# Fitting a nanobody to acylphosphatase

A phenylalanine on a surface loop is the landmark of this site on the target, an acylphosphatase from Gammaproteobacteria. The binder is a nanobody of 117 residues. Every structure and binding effect described here is a computed prediction, not a measurement.

Target sequence: MAAIIKKAIVKGRVQGVFYRASTREKALSLELCGYAKNLSDGSVEVLAQGEGDKVEELMQWLWTGSPASDVSAVTLLETVEEPGFTSFTTA

Starting nanobody: EVQLVESGGGLVQPGRSLTLSCAASGFTISLYTMGWYRQAPGKQRELVAAIFEGRASYADSVKGRFTISRDNAKNSIYLQMNSLRPEDTALYYCAAENLGPDSKVYWGQGTQVTVSS

Co-folded model of the target and the binder:
């Protein structure tokens, strides 16, 4: 119903395996906006904005990721971001 | 300018083999994660195989049948597809992703593989 925003940090073997690209494709299929961003410590930060059920579906999918990935943790963060995303990007 | 150009697609009978090629220009493939995606009619594009620093990985549906490889001298990657099945019919895309925080995924235009009797 109402748009929500959630942010997660994904740890594991998640860089160099098309994790960000796979997350973007999944997010677009769920009509979500946001980003997937490589962090310097080897993790991926994912922010998703959109319909609550779809955002939750993406957050659950983050444990699967791309075929090459091996996810060891998905940690939800309290969001401080305001809504304003109009696309889903990688960074 | 970054470019990825796929080739090698075609119509083949079930059980046969094909080799796809992807030639890259505008960057050095050894510094990137390279991969093959495919998109069947009416389906979402899916990662089929990826290679980085000699480590290859595959979607479950193609393990044992497909092999990704890299030739740094030709700045190219390949997908050897054996024991092809009708469900492998798809548009196959070459993709490249660097690892930095400023990275993007680059896509080719695709090459069609059709597996039919």
């Amino acid at each position: 119903m109402a748009a929500i925003i959630k942010k997660a940090i994904v740890k594991g073997r998640v860089q160099g395996v098309f994790y960000r690209a796979s997350t973007r494709e999944k997010a677009l299929s769920l009509e979500l906006c946001g980003y997937a961003k490589n962090l310097s410590d080897g993790s991926v930060e994912v922010l998703a904005q959109g319909e609550g059920d779809k955002v939750e579906e993406l957050m659950q999918w983050l444990w699967t990721g791309s075929p090459a990935s091996d996810v060891s943790a998905v940690t939800l963060l309290e969001t401080v971001e305001e809504p304003g995303f109009t696309s889903f990007t990688t960074a | 300018e970054v470019q990825l150009v796929e080739s090698g697609g075609g119509l083949v009978q079930p059980g046969r083999s094909l080799t796809l090629s992807c030639a890259a220009s505008g960057f050095t493939i050894s510094l990137y994660t390279m991969g093959w995606y495919r998109q069947a009619p009416g389906k979402q594009r899916e990662l089929v195989a990826a290679i980085f620093e000699g480590r290859a990985s595959y979607a479950d549906s193609v393990k044992g049948r497909f092999t990704i490889s890299r030739d740094n001298a030709k700045n190219s990657i390949y997908l050897q597809m054996n024991s092809l099945r009708p469900e492998d019919t798809a548009l196959y895309y070459c993709a490249a992703e660097n690892l930095g925080p400023d990275s993007k995924v680059y896509w080719g235009q695709g090459t069609q593989v059709t597996v039919s009797s």

Numbering is sequential along each chain, and residues belong to the binder unless marked as the target's. At the start, T33, Y37, L47, A50, A95 and E97 surround that phenylalanine, target F18. E97 forms a salt bridge with target R20, as R45 does with target E25. Each step mutates the parent sequence, meaning the best design so far, and is compared with it.

## The CDR3 loop

Q: Step 1 makes V105T at the end of CDR3. What happens?

A: Predicted binding is essentially unchanged, and the parent sequence stays. Valine only grazes target F18, A21 and T90, whereas the similarly sized but more polar threonine rests against F18. The closer contact brings no clear benefit.

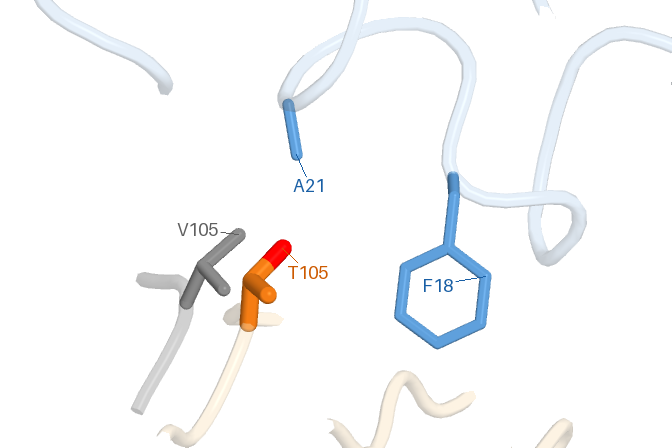
V105T near target F18 and A21, with the old side chain gray, the new one orange and target residues blue. Here and below, any dashes link polar atoms that lie close in one sampled model; the text counts only contacts that most of the models share.

Q: What does L99E, within CDR3, do in step 2?

A: It is predicted to strengthen binding greatly, and the variant becomes the parent sequence. Leucine lies against target Q15 and G16, with a backbone hydrogen bond to target N38. Glutamate keeps that bond and adds hydrogen bonds to target N38 and the G16 backbone, which suggests that this polar patch suits a polar side chain. Elsewhere, R55 gains a hydrogen bond to the target Q15 backbone, S57 to target R13 and S103 to target T90, while T33 loses its bond to target G16.

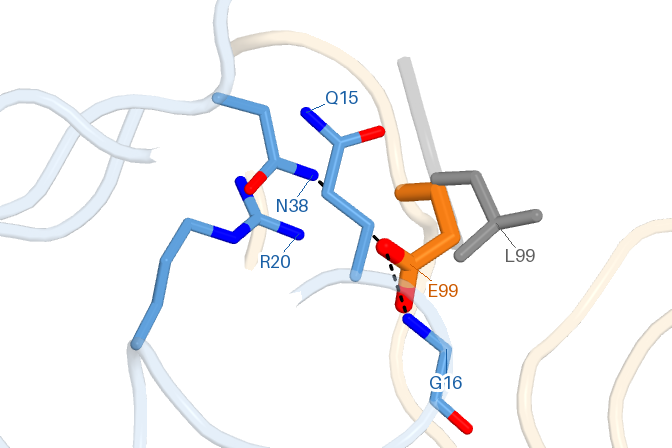
L99E beside target Q15, G16, R20 and N38.

Q: Step 3 pairs G100L with S103Y in CDR3. How does the design fare?

A: It is a far poorer predicted binder. In the parent sequence, the G100 backbone hydrogen-bonds to target R20, and S103 to target R20 and T90. The variant cannot be placed reliably on the target. Larger side chains may crowd the loop, but neither mutation is tested alone.

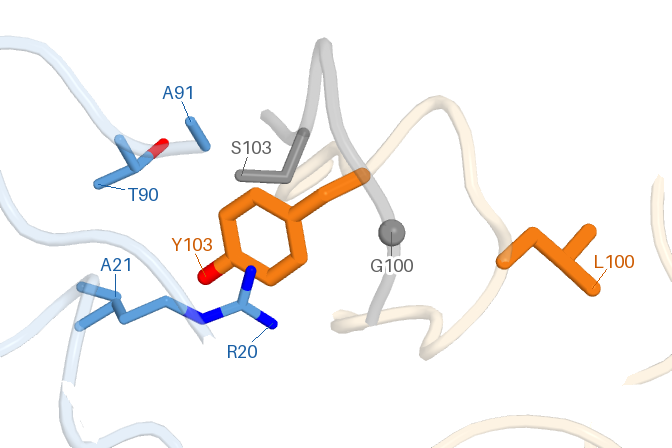
S103Y and G100L with target R20, A21, T90 and A91.

## Across the CDRs

Q: What follows from step 4, with S57G and Y58N in CDR2 and P101G and S103R in CDR3?

A: Predicted binding weakens sharply. G57 lacks the serine's hydrogen bond to target R13. R103 lies against target T90 and A91, but neither it nor G100 now bonds to target R20. Positions 58 and 101 have only faint contacts to lose, so the missing hydrogen bonds are a plausible cause.

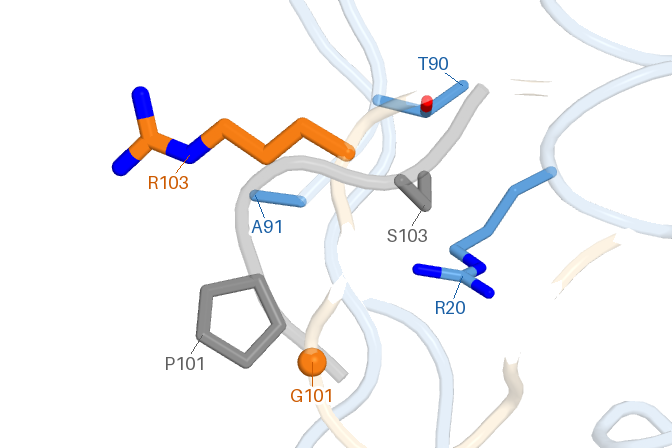
S103R and P101G near target R20, T90 and A91.

Q: Step 5 combines T33I in CDR1 with S103I. What is the effect?

A: The result is a poorer predicted binder. I33 touches target G16 and F18 just as threonine does. I103 trades side-chain hydrogen bonds for packing against target R20, A21, R24 and T90, plus a backbone bond to T90. Target R20 also loses its salt bridge with E97 and its bond to the N98 backbone, and the added packing seems not to compensate.

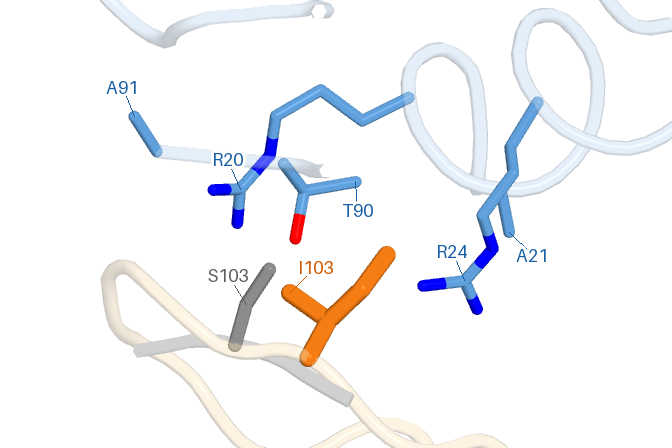
S103I among target R20, A21, R24, T90 and A91.

Q: How does S103Y behave alongside the CDR2 mutation R55F in step 6?

A: Together they are predicted to weaken binding greatly. Phenylalanine removes a positive charge close to target R13, but it cannot make arginine's hydrogen bond to the target Q15 backbone. Tyrosine again replaces the serine that bonds to target R20 and T90. No dependable complex emerges to show which matters more.

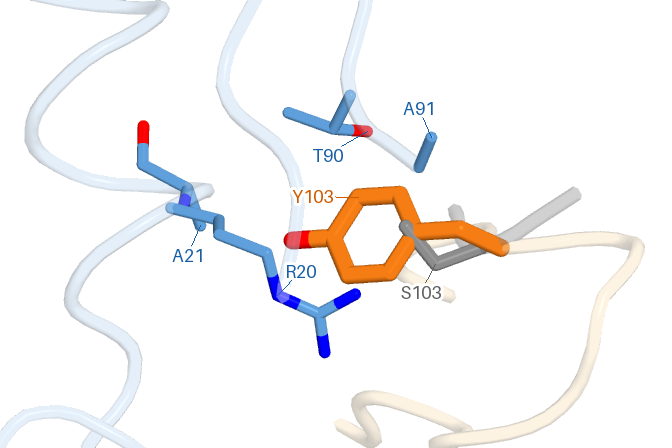
S103Y with target R20, A21, T90 and A91.

Q: What about M34I in CDR1 with A96Y in CDR3, in step 7?

A: This is a much poorer predicted binder, with no trustworthy binding position. Both original residues only brush target F18, so their contacts explain little. The mutations might instead disturb the nanobody's own packing.

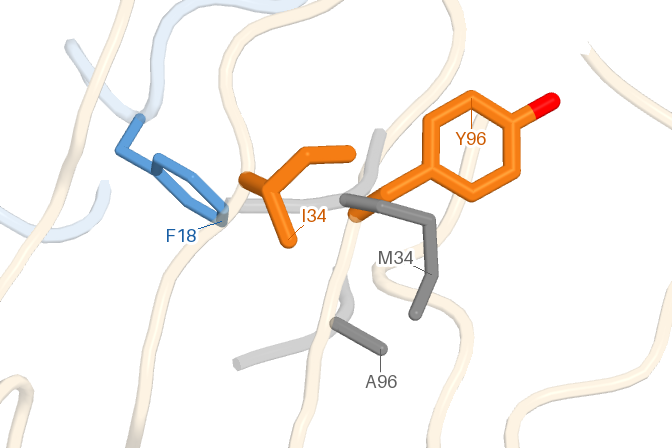
M34I and A96Y near target F18.

Q: Step 8 makes S57K alone, in CDR2. What does it do?

A: Binding is predicted to weaken greatly. Lysine keeps the contact with target A68 but loses serine's hydrogen bond to target R13, whose positive charge may repel it. The nanobody shifts, and R55 lets go of the target Q15 backbone.

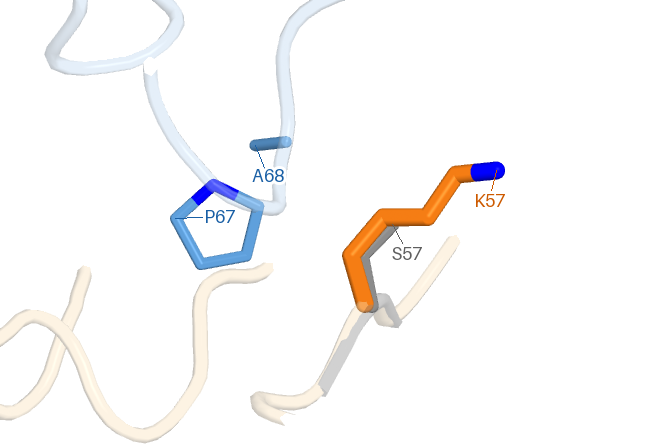
S57K by target P67 and A68, with the old binder overlaid on the new pose.

Q: What does S103K alone, in CDR3, do in step 9?

A: It gives a far poorer predicted binder. Serine hydrogen-bonds to target R20 and T90, while the lysine variant finds no convincing placement. A long, positive side chain probably fits badly beside that arginine. Nothing from steps 3 to 9 is kept.

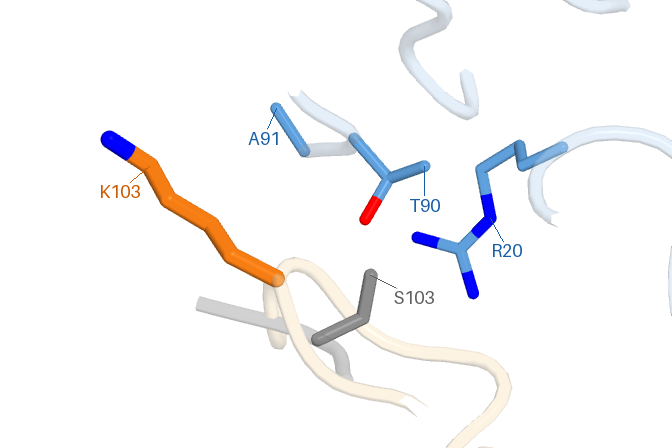
S103K with target R20, T90 and A91.

## CDR2 and its neighbours

Q: Step 10 joins G54D in CDR2 to N98Q in CDR3. How does it compare?

A: It is a better predicted binder and becomes the parent sequence. Position 54 has no lasting target contact before or after, and Q98 gives up the backbone bond to target R20. The nanobody shifts: T33 hydrogen-bonds to target G16 and Y37 to target S22, while Q44 meets target S29. R55 and S57 lose their hydrogen bonds to target Q15 and R13, respectively. The gain may come from this repositioning, and neither mutation can be credited alone.

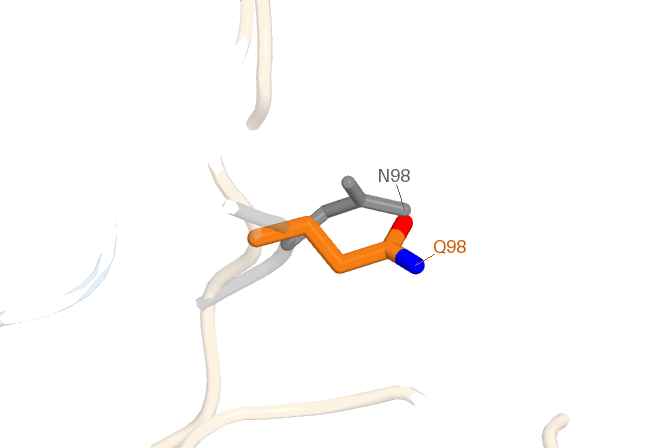
N98Q, with the old binder overlaid on the new pose and no target residue near enough to draw.

Q: Step 11 applies S57K to this parent sequence. What results?

A: Predicted binding hardly moves, and the mutation is not kept. Either residue rests on target A68, and S103 picks up a hydrogen bond to target R20. Unlike in step 8, S57 has no bond to target R13 to lose, which may explain why lysine is now tolerated.

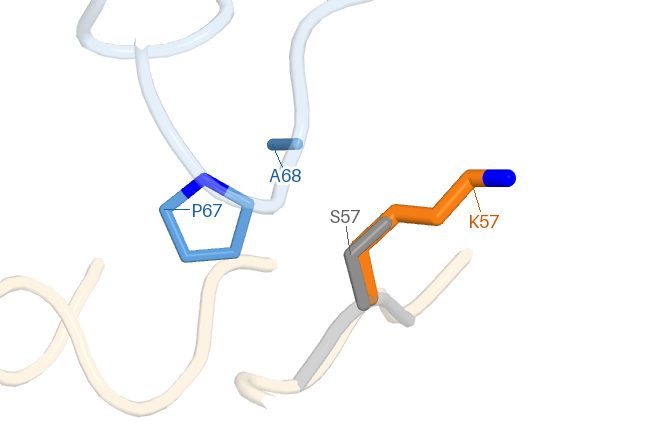
S57K next to target P67 and A68.

Q: What happens in step 12, with T28S in CDR1 and R55T, A56L and S57K in CDR2?

A: The set is predicted to weaken binding severely. T55 largely withdraws from target R13, K57 stays on target A68, and positions 28 and 56 have no steady hold on the target in either design. These contacts do not explain so large a drop.

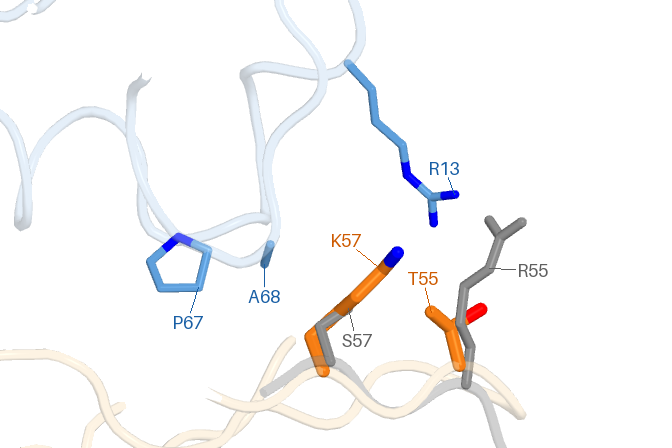
S57K and R55T with target R13, P67 and A68.

## Around target F18

Q: Step 13 combines A50F in CDR2 with A96I, G100L and V105Y in CDR3. What is the outcome?

A: A much poorer predicted binder results, with no reliable fit. In the parent sequence, A50 sits against target F18, A96 and V105 skim it, and the G100 backbone bonds to target Q15 and N38. Every replacement is larger, so crowding is plausible, though no single mutation can be blamed.

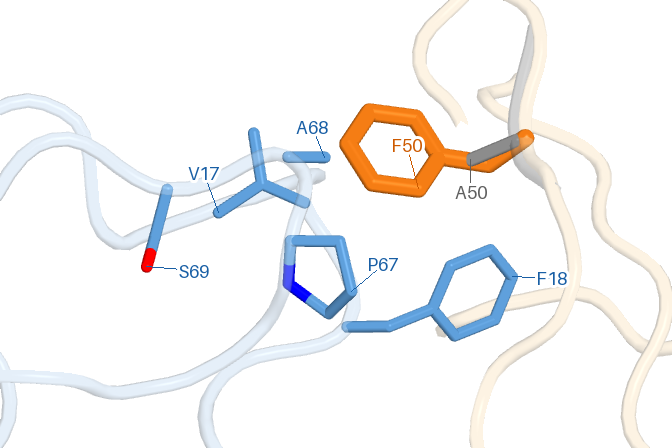
A50F near target V17, F18, P67, A68 and S69, with the variant overlaid on the earlier design's pose.

Q: How do E53G, R55T and S57K in CDR2 fare with V105T in step 14?

A: The variant is about as good a predicted binder as the parent sequence, which stays. Position 53 remains off the interface, T55 leaves target R13, K57 touches target A68, and T105 settles against target F18. Since predicted binding holds up, R55T alone seems unlikely to explain step 12.

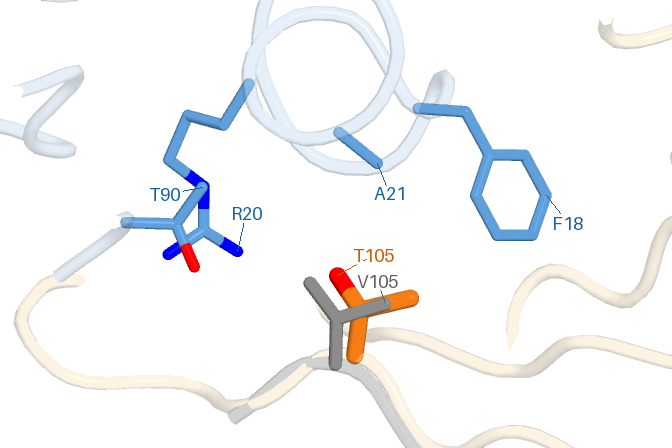
V105T beside target F18, R20, A21 and T90.

Q: Step 15 makes F52I, E53G and S57K in CDR2, along with V105T. What happens?

A: These mutations are predicted to strengthen binding, and all enter the parent sequence. F52 has no steady target contact, whereas I52 lightly touches target G16, V17 and A68. G53 stays clear, K57 rests on target A68, and T105 meets target F18 and A21. This design differs from that of step 14 only in having I52 and keeping R55, so either or both may account for the gain.

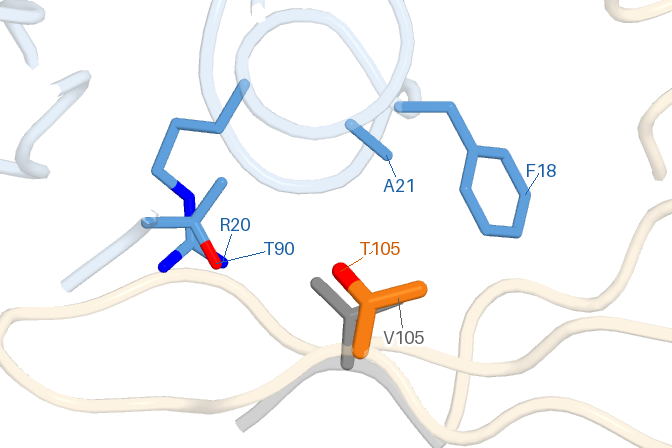
V105T with target F18, R20, A21 and T90.

## Along the target loop from Q15

Q: What do A96V and E97H, in CDR3, do in step 16?

A: They make a far poorer predicted binder, whose position on the target is uncertain. E97 lies against target G16 and F18, hydrogen-bonds to the backbone of target V17 and F18, and pairs with target R20. Histidine lacks the negative carboxylate suited to these partners, a likely cause, although A96V may contribute.

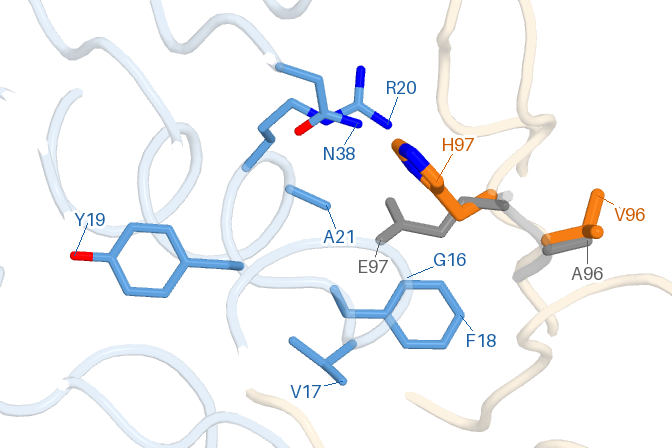
E97H and A96V near target G16 through A21 and N38, with the variant overlaid on the earlier design's pose.

Q: Step 17 pairs M34P in CDR1 with E99R in CDR3. What follows?

A: Predicted binding is much weaker. Position 34 still grazes target F18 and position 99 still rests on target Q15, so their contacts offer no explanation. Proline may strain the backbone, or the reversed charge may be unfavorable near the target's arginines.

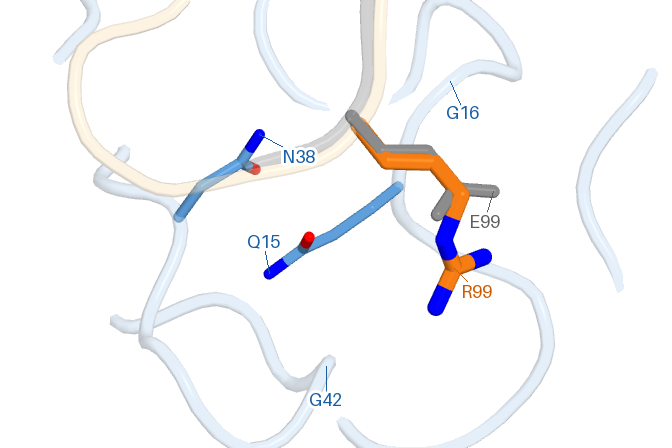
E99R with target Q15, G16, N38 and G42.

Q: How does step 18, with E97D and P101L in CDR3, turn out?

A: It is predicted to leave binding about the same, and is not carried forward. The shorter aspartate keeps the backbone bonds to target V17 and F18 and the salt bridge with target R20. Position 101 moves from target S40 to L39. Read with step 16, this suggests that the carboxylate at 97 matters more than its reach.

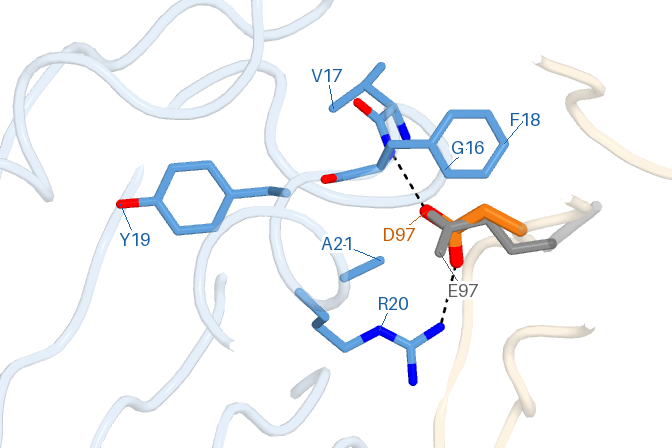
E97D beside target G16, V17, F18, Y19, R20 and A21.

Q: Step 19 makes T33W in CDR1, A59W in CDR2, and Q98S and P101T in CDR3. What is the effect?

A: The variant is a much poorer predicted binder and yields no credible complex. In the parent sequence, T33 fits against target G16 and F18, A59 against target P67 and P101 against target S40, while Q98 makes only glancing contact. The tryptophans may be too large, but their effect is not isolated.

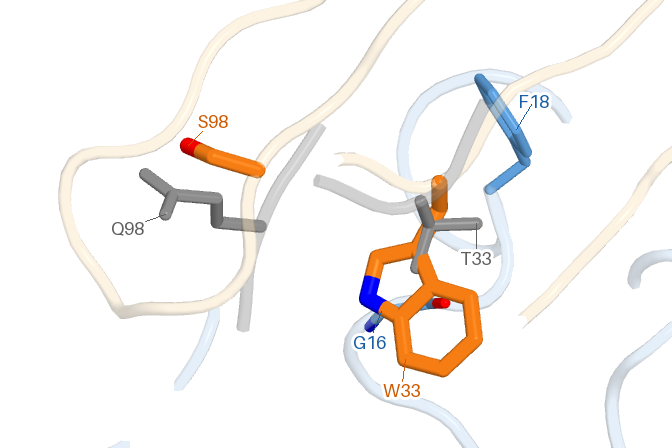
T33W and Q98S near target G16 and F18.

## The whole interface

The best design comes from step 15. It carries F52I, E53G, G54D, S57K, N98Q, L99E and V105T, has a confidently modelled interface, and is a far better predicted binder than the start.

Best sequence: EVQLVESGGGLVQPGRSLTLSCAASGFTISLYTMGWYRQAPGKQRELVAAIIGDRAKYADSVKGRFTISRDNAKNSIYLQMNSLRPEDTALYYCAAEQEGPDSKTYWGQGTQVTVSS

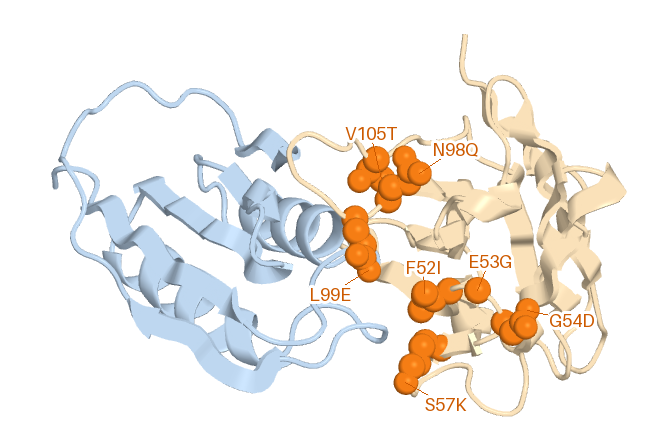
The whole final complex, with the target pale blue, the binder pale orange and side chains that differ from the start as orange spheres.

The predictions favor a binder that cradles target F18 between Y37, L47 and the compact T33, A50, A95 and T105. They favor an acidic residue at 97, facing target R20 and the loop backbone, and glutamate over leucine at 99, the only mutation that improves predicted binding on its own. Small residues appear to suit 100 and 103, where glycine bonds through its backbone to target Q15 and N38, and serine bonds to target R20. The framework adds the salt bridge from R45 to target E25, which no mutation tests directly.

The predictions argue against lysine at 103 and, less certainly because the mutations come in groups, against other large residues there, extra bulk around target F18 and loss of the acids at 97 and 99. CDR2 accepts more variety, but lysine at 57 seems tolerated only when it costs no hydrogen bond to target R13.